Where loops and helices meet on a protein surface, a binder faces a mixed chemical problem: nonpolar groups gain from being covered, while their polar neighbors pay for the water they lose. The site here lay on a helix-turn-helix domain-containing protein from Rhizobiaceae, and the binder was a 63-residue miniprotein. All structures and binding effects described below were computed, and none was tested by experiment.

Target sequence: MRIPAPPDALRVARALLNLSQRAAAEAAGVPHRYLSIVETSDSRIGTNLELVDFYAASGIVLLGEATIGSEITRAGARWSAPSSPDISKAEKAKFHVEEKRVSFRAARALLNRRQDEIAELTGLSRATVKSLESGKVWQESHRALLTFYESAGVEFVGWGDPVADGYFGIGVRWSSNASGLERPSHPARP

Starting binder: MKTLEEIVKELKKKNKASAPVESDGKPYELVLFNGKAKLVDAEDPDNIVPLPKAIKESIEKLL

Folding the sequences together gives this model.
Amino acid sequence: MRIPAPPDALRVARALLNLSQRAAAEAAGVPHRYLSIVETSDSRIGTNLELVDFYAASGIVLLGEATIGSEITRAGARWSAPSSPDISKAEKAKFHVEEKRVSFRAARALLNRRQDEIAELTGLSRATVKSLESGKVWQESHRALLTFYESAGVEFVGWGDPVADGYFGIGVRWSSNASGLERPSHPARP
Amino acid sequence: MKTLEEIVKELKKKNKASAPVESDGKPYELVLFNGKAKLVDAEDPDNIVPLPKAIKESIEKLL
Repeated sequence: MRIPAPPDALRVARALLNLSQRAAAEAAGVPHRYLSIVETSDSRIGTNLELVDFYAASGIVLLGEATIGSEITRAGARWSAPSSPDISKAEKAKFHVEEKRVSFRAARALLNRRQDEIAELTGLSRATVKSLESGKVWQESHRALLTFYESAGVEFVGWGDPVADGYFGIGVRWSSNASGLERPSHPARP
Repeated sequence: MKTLEEIVKELKKKNKASAPVESDGKPYELVLFNGKAKLVDAEDPDNIVPLPKAIKESIEKLL
């Protein structure tokens, strides 16, 4: 039997495909409103399962660890990848490849934050956050954003072929220290 | 007929996430997911049927 995915895994899957909620709903054949609901709650099991099927067919692996029925930890998503780096280039060509080792867009989706919220939390401009998500490499800003996400509990997954400038299985998930899954601090007091 | 608590215990022992449940001739499915138990309409799984609070709390303690 298929298993539903937690909301944060569904958000990451959509971010990896670089789809808006409306575009993903259209492609998956589900109502846009229901897609929005399952990305923040466990309340629509049927729609959840439809999205699980759609993301699997799109080459996404949904991540999460649980015993049956228990709370799911280390939720996230990644691109499907070859089982070994030792397969031929022809076999590797069947898989999605990324130019960059990290997806900041996927990390932001895991946290369920807007670009302006990430900019505020990091001290970067929104334009810088947007540019880093599109793949621009500004070494200091890239390092700052990477450090921010890792300290917020994001684990970046995937492995690379540095000779070919390609990376497989790119994605994100909550780190193994899930008890540290808290909102990044804001200077203002509550 | 088994209680929902007995069904949950069997699901955990058998490593299964859901089981069919019938009430008043209507098919439902008890789904264990993300620390919660949900009873859904088997013909429309987006339709969650409310469980009595005491039963829901008792079942979820088993997860």

Each trial made one or more swaps in the baseline, the best design up to that point. The first baseline was the starting binder, which could not be placed on the target with confidence.

With P45L introduced into a binder loop, predicted affinity rose sharply. The binder now adopted a defined position, with the backbone of L45 hydrogen-bonded to that of target G46. Proline has no amide hydrogen and restricts the chain's shape, so removing it plausibly freed the loop to pair with the target. This design became the baseline.

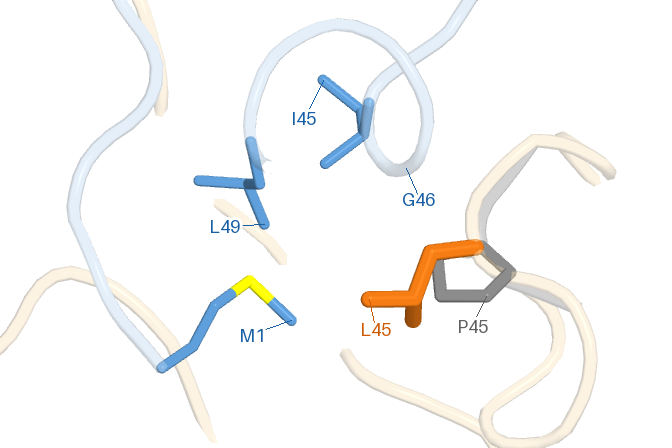
P45L beside target M1, I45, G46 and L49, with the old side chain in gray, the new one in orange and target residues in blue. The close-ups each come from a single predicted structure, whose polar contacts are dashed; the discussion ignores those that don't recur across predictions.

For G35P, in the loop between the binder's second and third strands, the computed result was much weaker binding. The glycine had made backbone hydrogen bonds with target G69 and S70, whereas the variant had no reliable placement. Proline probably could not supply the backbone geometry or amide hydrogen needed for that pairing.

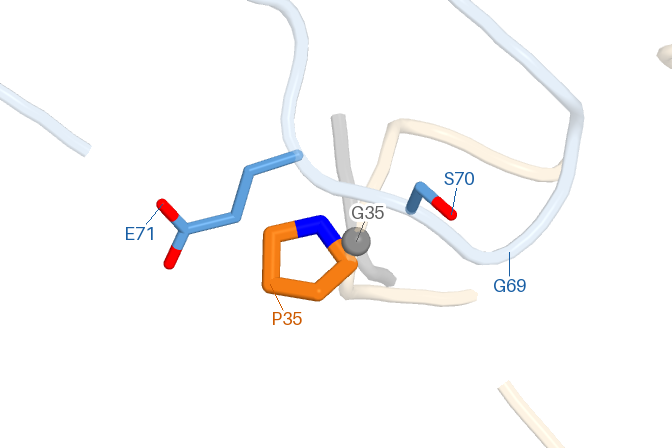
G35P with target G69, S70 and E71.

F33Y, on the binder's second strand, pushed predicted binding far downward. The phenylalanine had rested against target P4, A5, D42 and I72, but with tyrosine no convincing complex emerged. Tyrosine adds only a hydroxyl, which suggests that this largely nonpolar patch lacked either room or a partner for it.

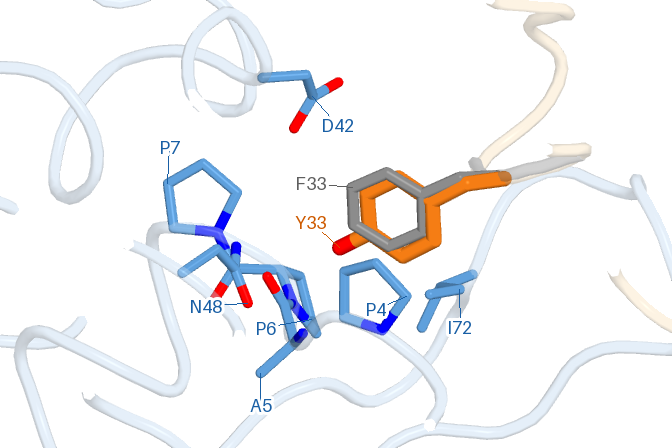
F33Y among target residues including P4, A5, D42 and I72.

Under I48D+E60D, in a binder loop and the second helix respectively, the modeled interface became stronger. Binder residue 48 lay against target S43 before and after, and residue 60 had no lasting contact in either form. Elsewhere, binder L45 gained a backbone hydrogen bond with target I45, and binder N34 and D46 met target D42 and Y34 respectively. Binder K38 left target D42, and binder D46 lost a salt bridge to target R44. I48D was the swap at the interface, but neither was tested alone. Both entered the baseline.

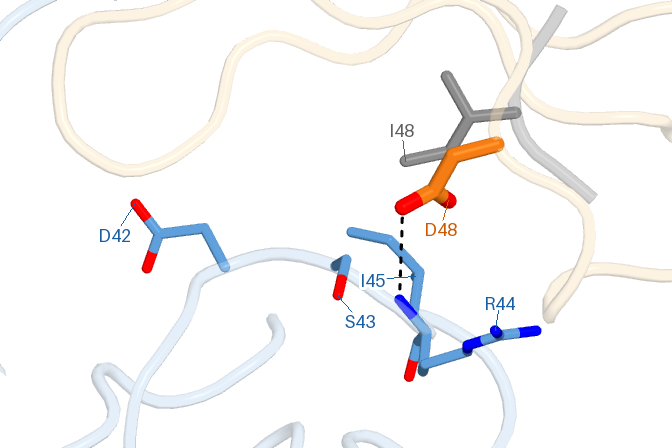
I48D with target D42, S43, R44 and I45.

With L32N+D48T installed, on the second strand and at the loop position just changed, the binder was predicted to be far inferior. Binder L32 had only grazed target I68 and G69, while N32 leaned on I68 and hydrogen-bonded to the backbone of G69 and S70. Binder T48 traded contact with target S43 for a faint touch on I45. The whole binder shifted, and its V31 and F33 lost target M1 and A5 respectively. The new bonds may have come at the expense of the overall fit, though the two swaps could not be judged separately.

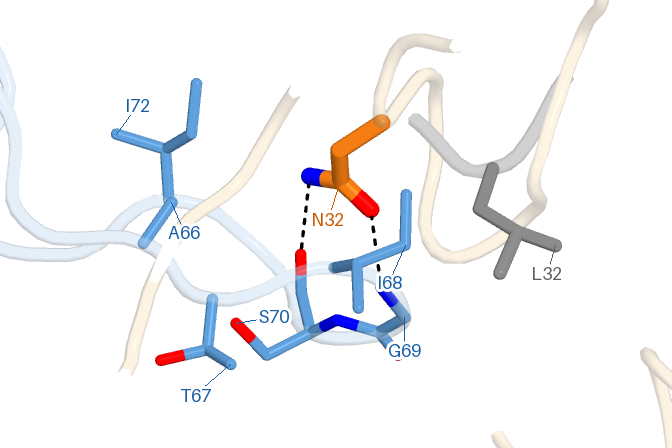
L32N near target residues including I68, G69 and S70.

The modeled complex bearing F33R was much looser than the baseline. Arginine formed a salt bridge with target D42 and hydrogen bonds to the backbone of A5 and D42, but gave up the phenylalanine's packing against target A5, I45 and I72. The polar bonds apparently did not repay the loss of nonpolar contact.

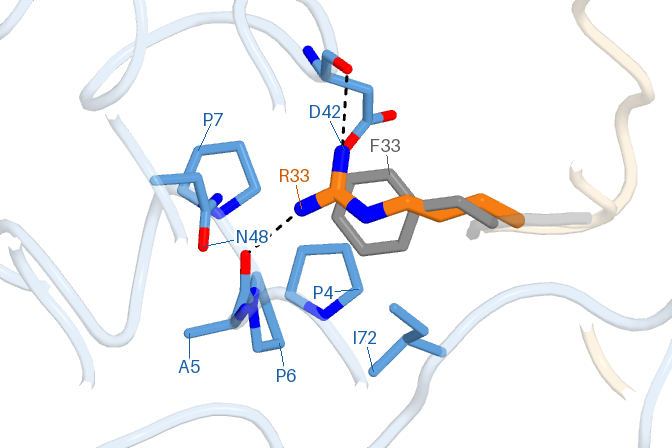
F33R with target P4, A5, D42, I72 and their neighbors.

With L11F+D46P introduced, in the binder's first helix and a loop, predicted affinity fell steeply. No dependable placement remained. Binder L11 had only brushed target I68, whereas D46 had touched target Y34, R44, G46 and T47 and hydrogen-bonded to the last three. Losing that network seems the likelier cause, although this trial did not isolate it.

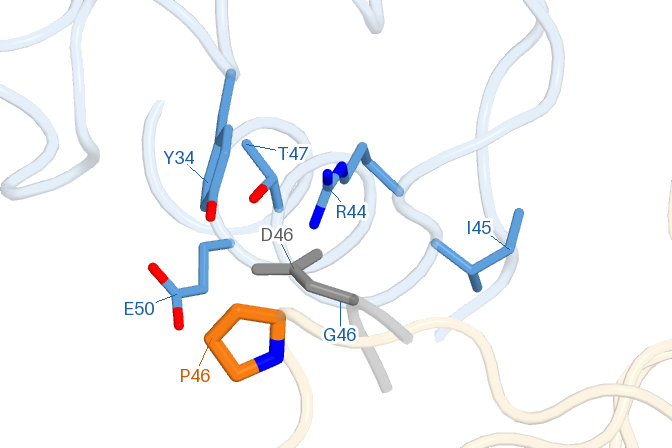
D46P beside target Y34, R44, I45, G46, T47 and E50.

For F33K, back on the second strand, computed binding was far weaker. The ring's contacts with target P4, A5, D42, I45 and I72 gave way to an uncertain placement. Like tyrosine and arginine, lysine brought a polar tip to a spot that seemed to prefer plain hydrocarbon, despite the nearby negative charge.

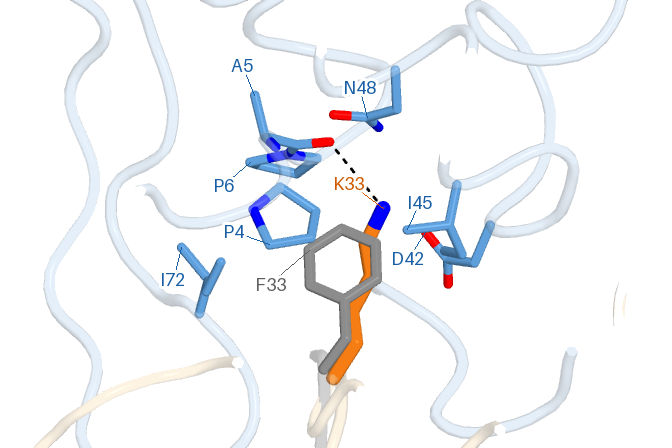
F33K among target residues including P4, A5, D42, I45 and I72.

K38I, on the binder's third strand, moved predicted binding upward. Lysine had lain against target I45 alone, while isoleucine covered both I45 and D42. Nearby, binder K36 gained a salt bridge to target D42. The branched side chain may have fitted more snugly while leaving the charge pairing to its neighbor. K38I joined the baseline.

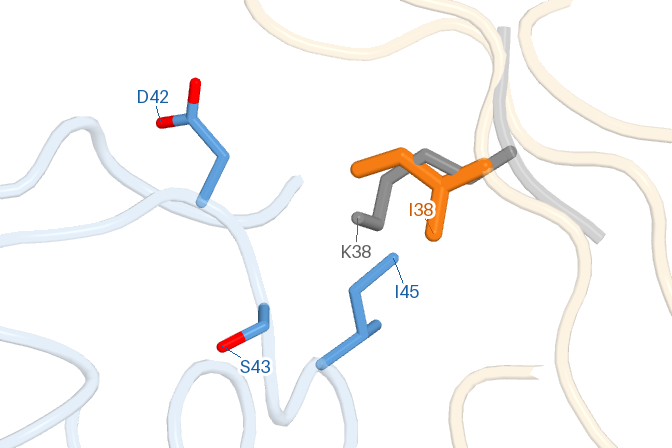
K38I with target D42, S43 and I45.

Under the loop swap D46Y, the modeled interface became much weaker. Tyrosine reached target P31 and E50, hydrogen-bonding to the latter, and the backbone bond to target R44 survived. However, the aspartate's hydrogen bonds to target G46 and T47 vanished, as did the bond between binder L45 and target I45. Longer reach seemed a poor substitute for that close polar fit.

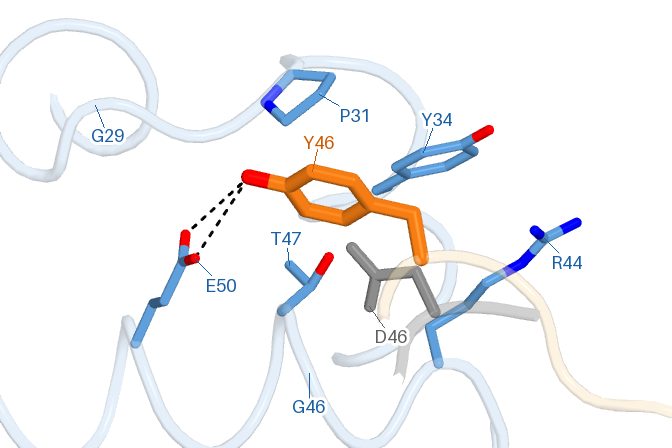
D46Y near target residues including P31, Y34, R44, T47 and E50.

With I38K+D48P installed, restoring the strand's lysine and placing proline in the loop, the binder was predicted to be inferior. Binder K38 still touched target D42 and I45, but P48 lost the aspartate's contact with target S43 and its hydrogen bond to the R44 backbone. Binder D46 regained its salt bridge to target R44, while binder K36 lost its own to D42 and binder L45 lost its bond to I45. Either swap could have contributed.

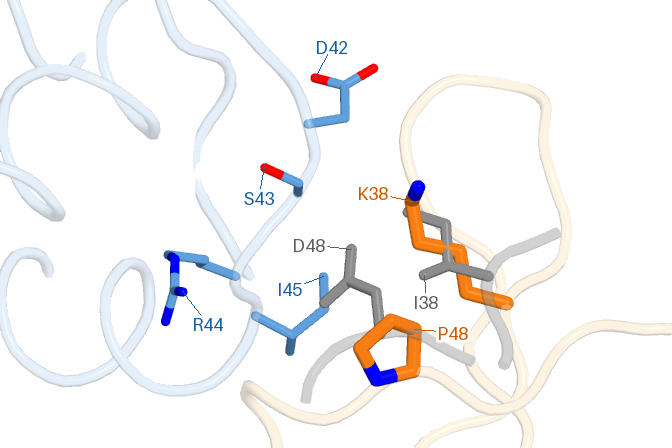
I38K+D48P with target D42, S43, R44 and I45.

The complex bearing D46H, in the same loop, was expected to be far looser than the baseline. Histidine kept hydrogen bonds to target R44 and T47 and added one to E50, but lost Y34 and G46. As with tyrosine, binder L45 no longer bonded to target I45. Both results suggest that this position suited a small carboxylate better than a ring.

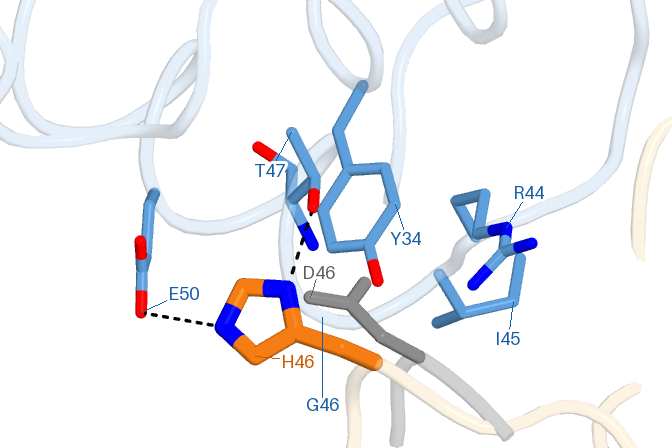
D46H beside target Y34, R44, I45, G46, T47 and E50.

With A17K introduced into the loop after the binder's first helix, predicted affinity dropped greatly. Lysine settled against target I68, which alanine had scarcely reached, while binder V31 and N34 lost their packing against target I45 and I72 respectively. These modest changes did not clearly explain so large an effect.

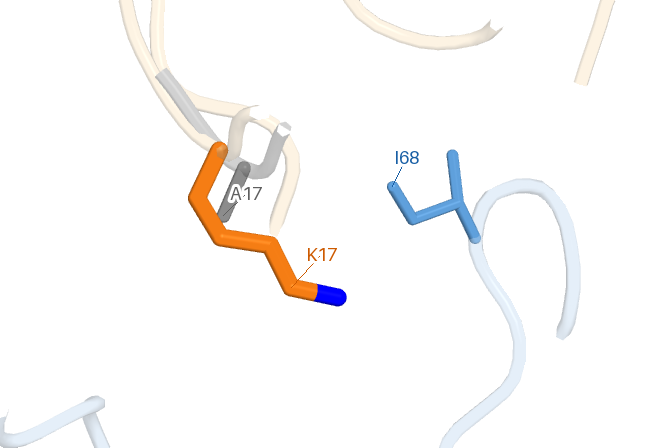
A17K with target I68.

For G35S, between the binder's strands, the computed result was weaker binding. Serine retained the backbone hydrogen bond with target S70 and added contact with S70 and E71, while packing elsewhere rearranged around target I45. Serine cost less than proline had, but both results hint that the turn depended on a shape most accessible to glycine.

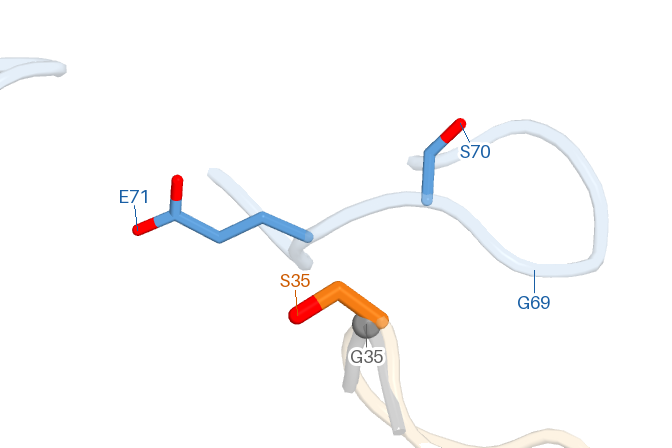
G35S beside target G69, S70 and E71.

K16F, in the loop following the first helix, drove predicted binding far downward. Both the old and new side chains merely skimmed target I68. Binder V31 and I38 lost target I45, though binder F33 gained it and other contacts formed. The local contacts offered no explanation, so the effect may have been indirect.

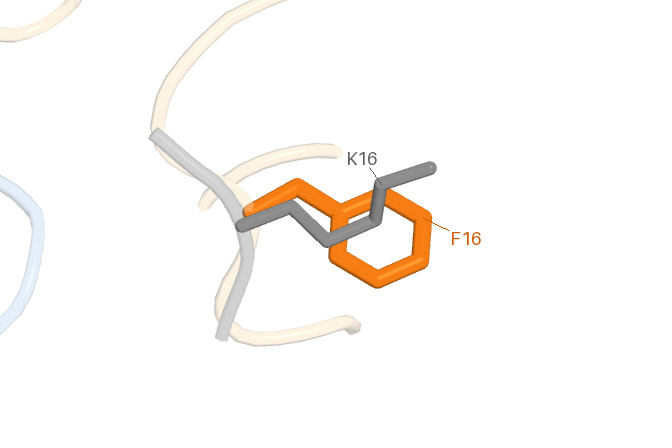
K16F, with no target residue close enough to be drawn.

The best design overall carried K38I+P45L+I48D+E60D. Its predicted binding was far better than that of the start, and its interface was modeled with confidence.

Final binder: MKTLEEIVKELKKKNKASAPVESDGKPYELVLFNGKAILVDAEDLDNDVPLPKAIKESIDKLL

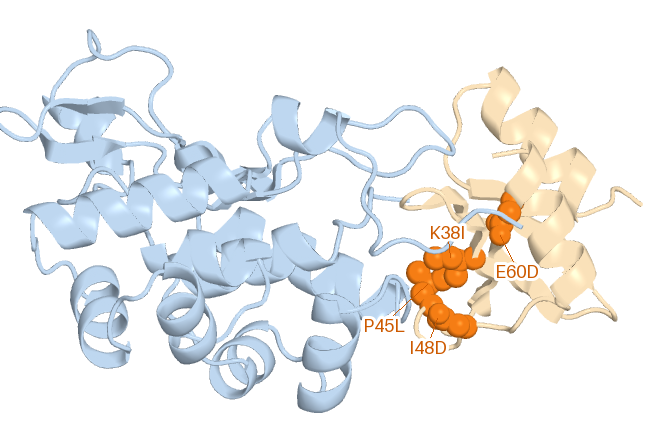
The final complex, with the target in pale blue, the binder in pale orange and side chains that differ from the start as orange spheres.

The predictions favored a binder that paired with the target's backbone and covered the nonpolar surface alongside it. Pairing came from binder G35 against target S70, and from L45, in place of proline, against target I45 and G46. Aspartate was preferred at binder position 46, bonded to target R44, G46 and T47. Aspartate also appeared to suit position 48, beside target S43 and R44, although that position was never changed alone. For cover, the models favored phenylalanine at binder position 33 against target P4, A5 and I72, and isoleucine at 38 against target D42 and I45, with binder K36 supplying a salt bridge to D42. They disfavored polar-tipped side chains at 33, rings at 46, proline or serine at 35, and the peripheral swaps K16F and A17K. Added contacts were no guarantee of better predicted binding when existing ones were lost in exchange.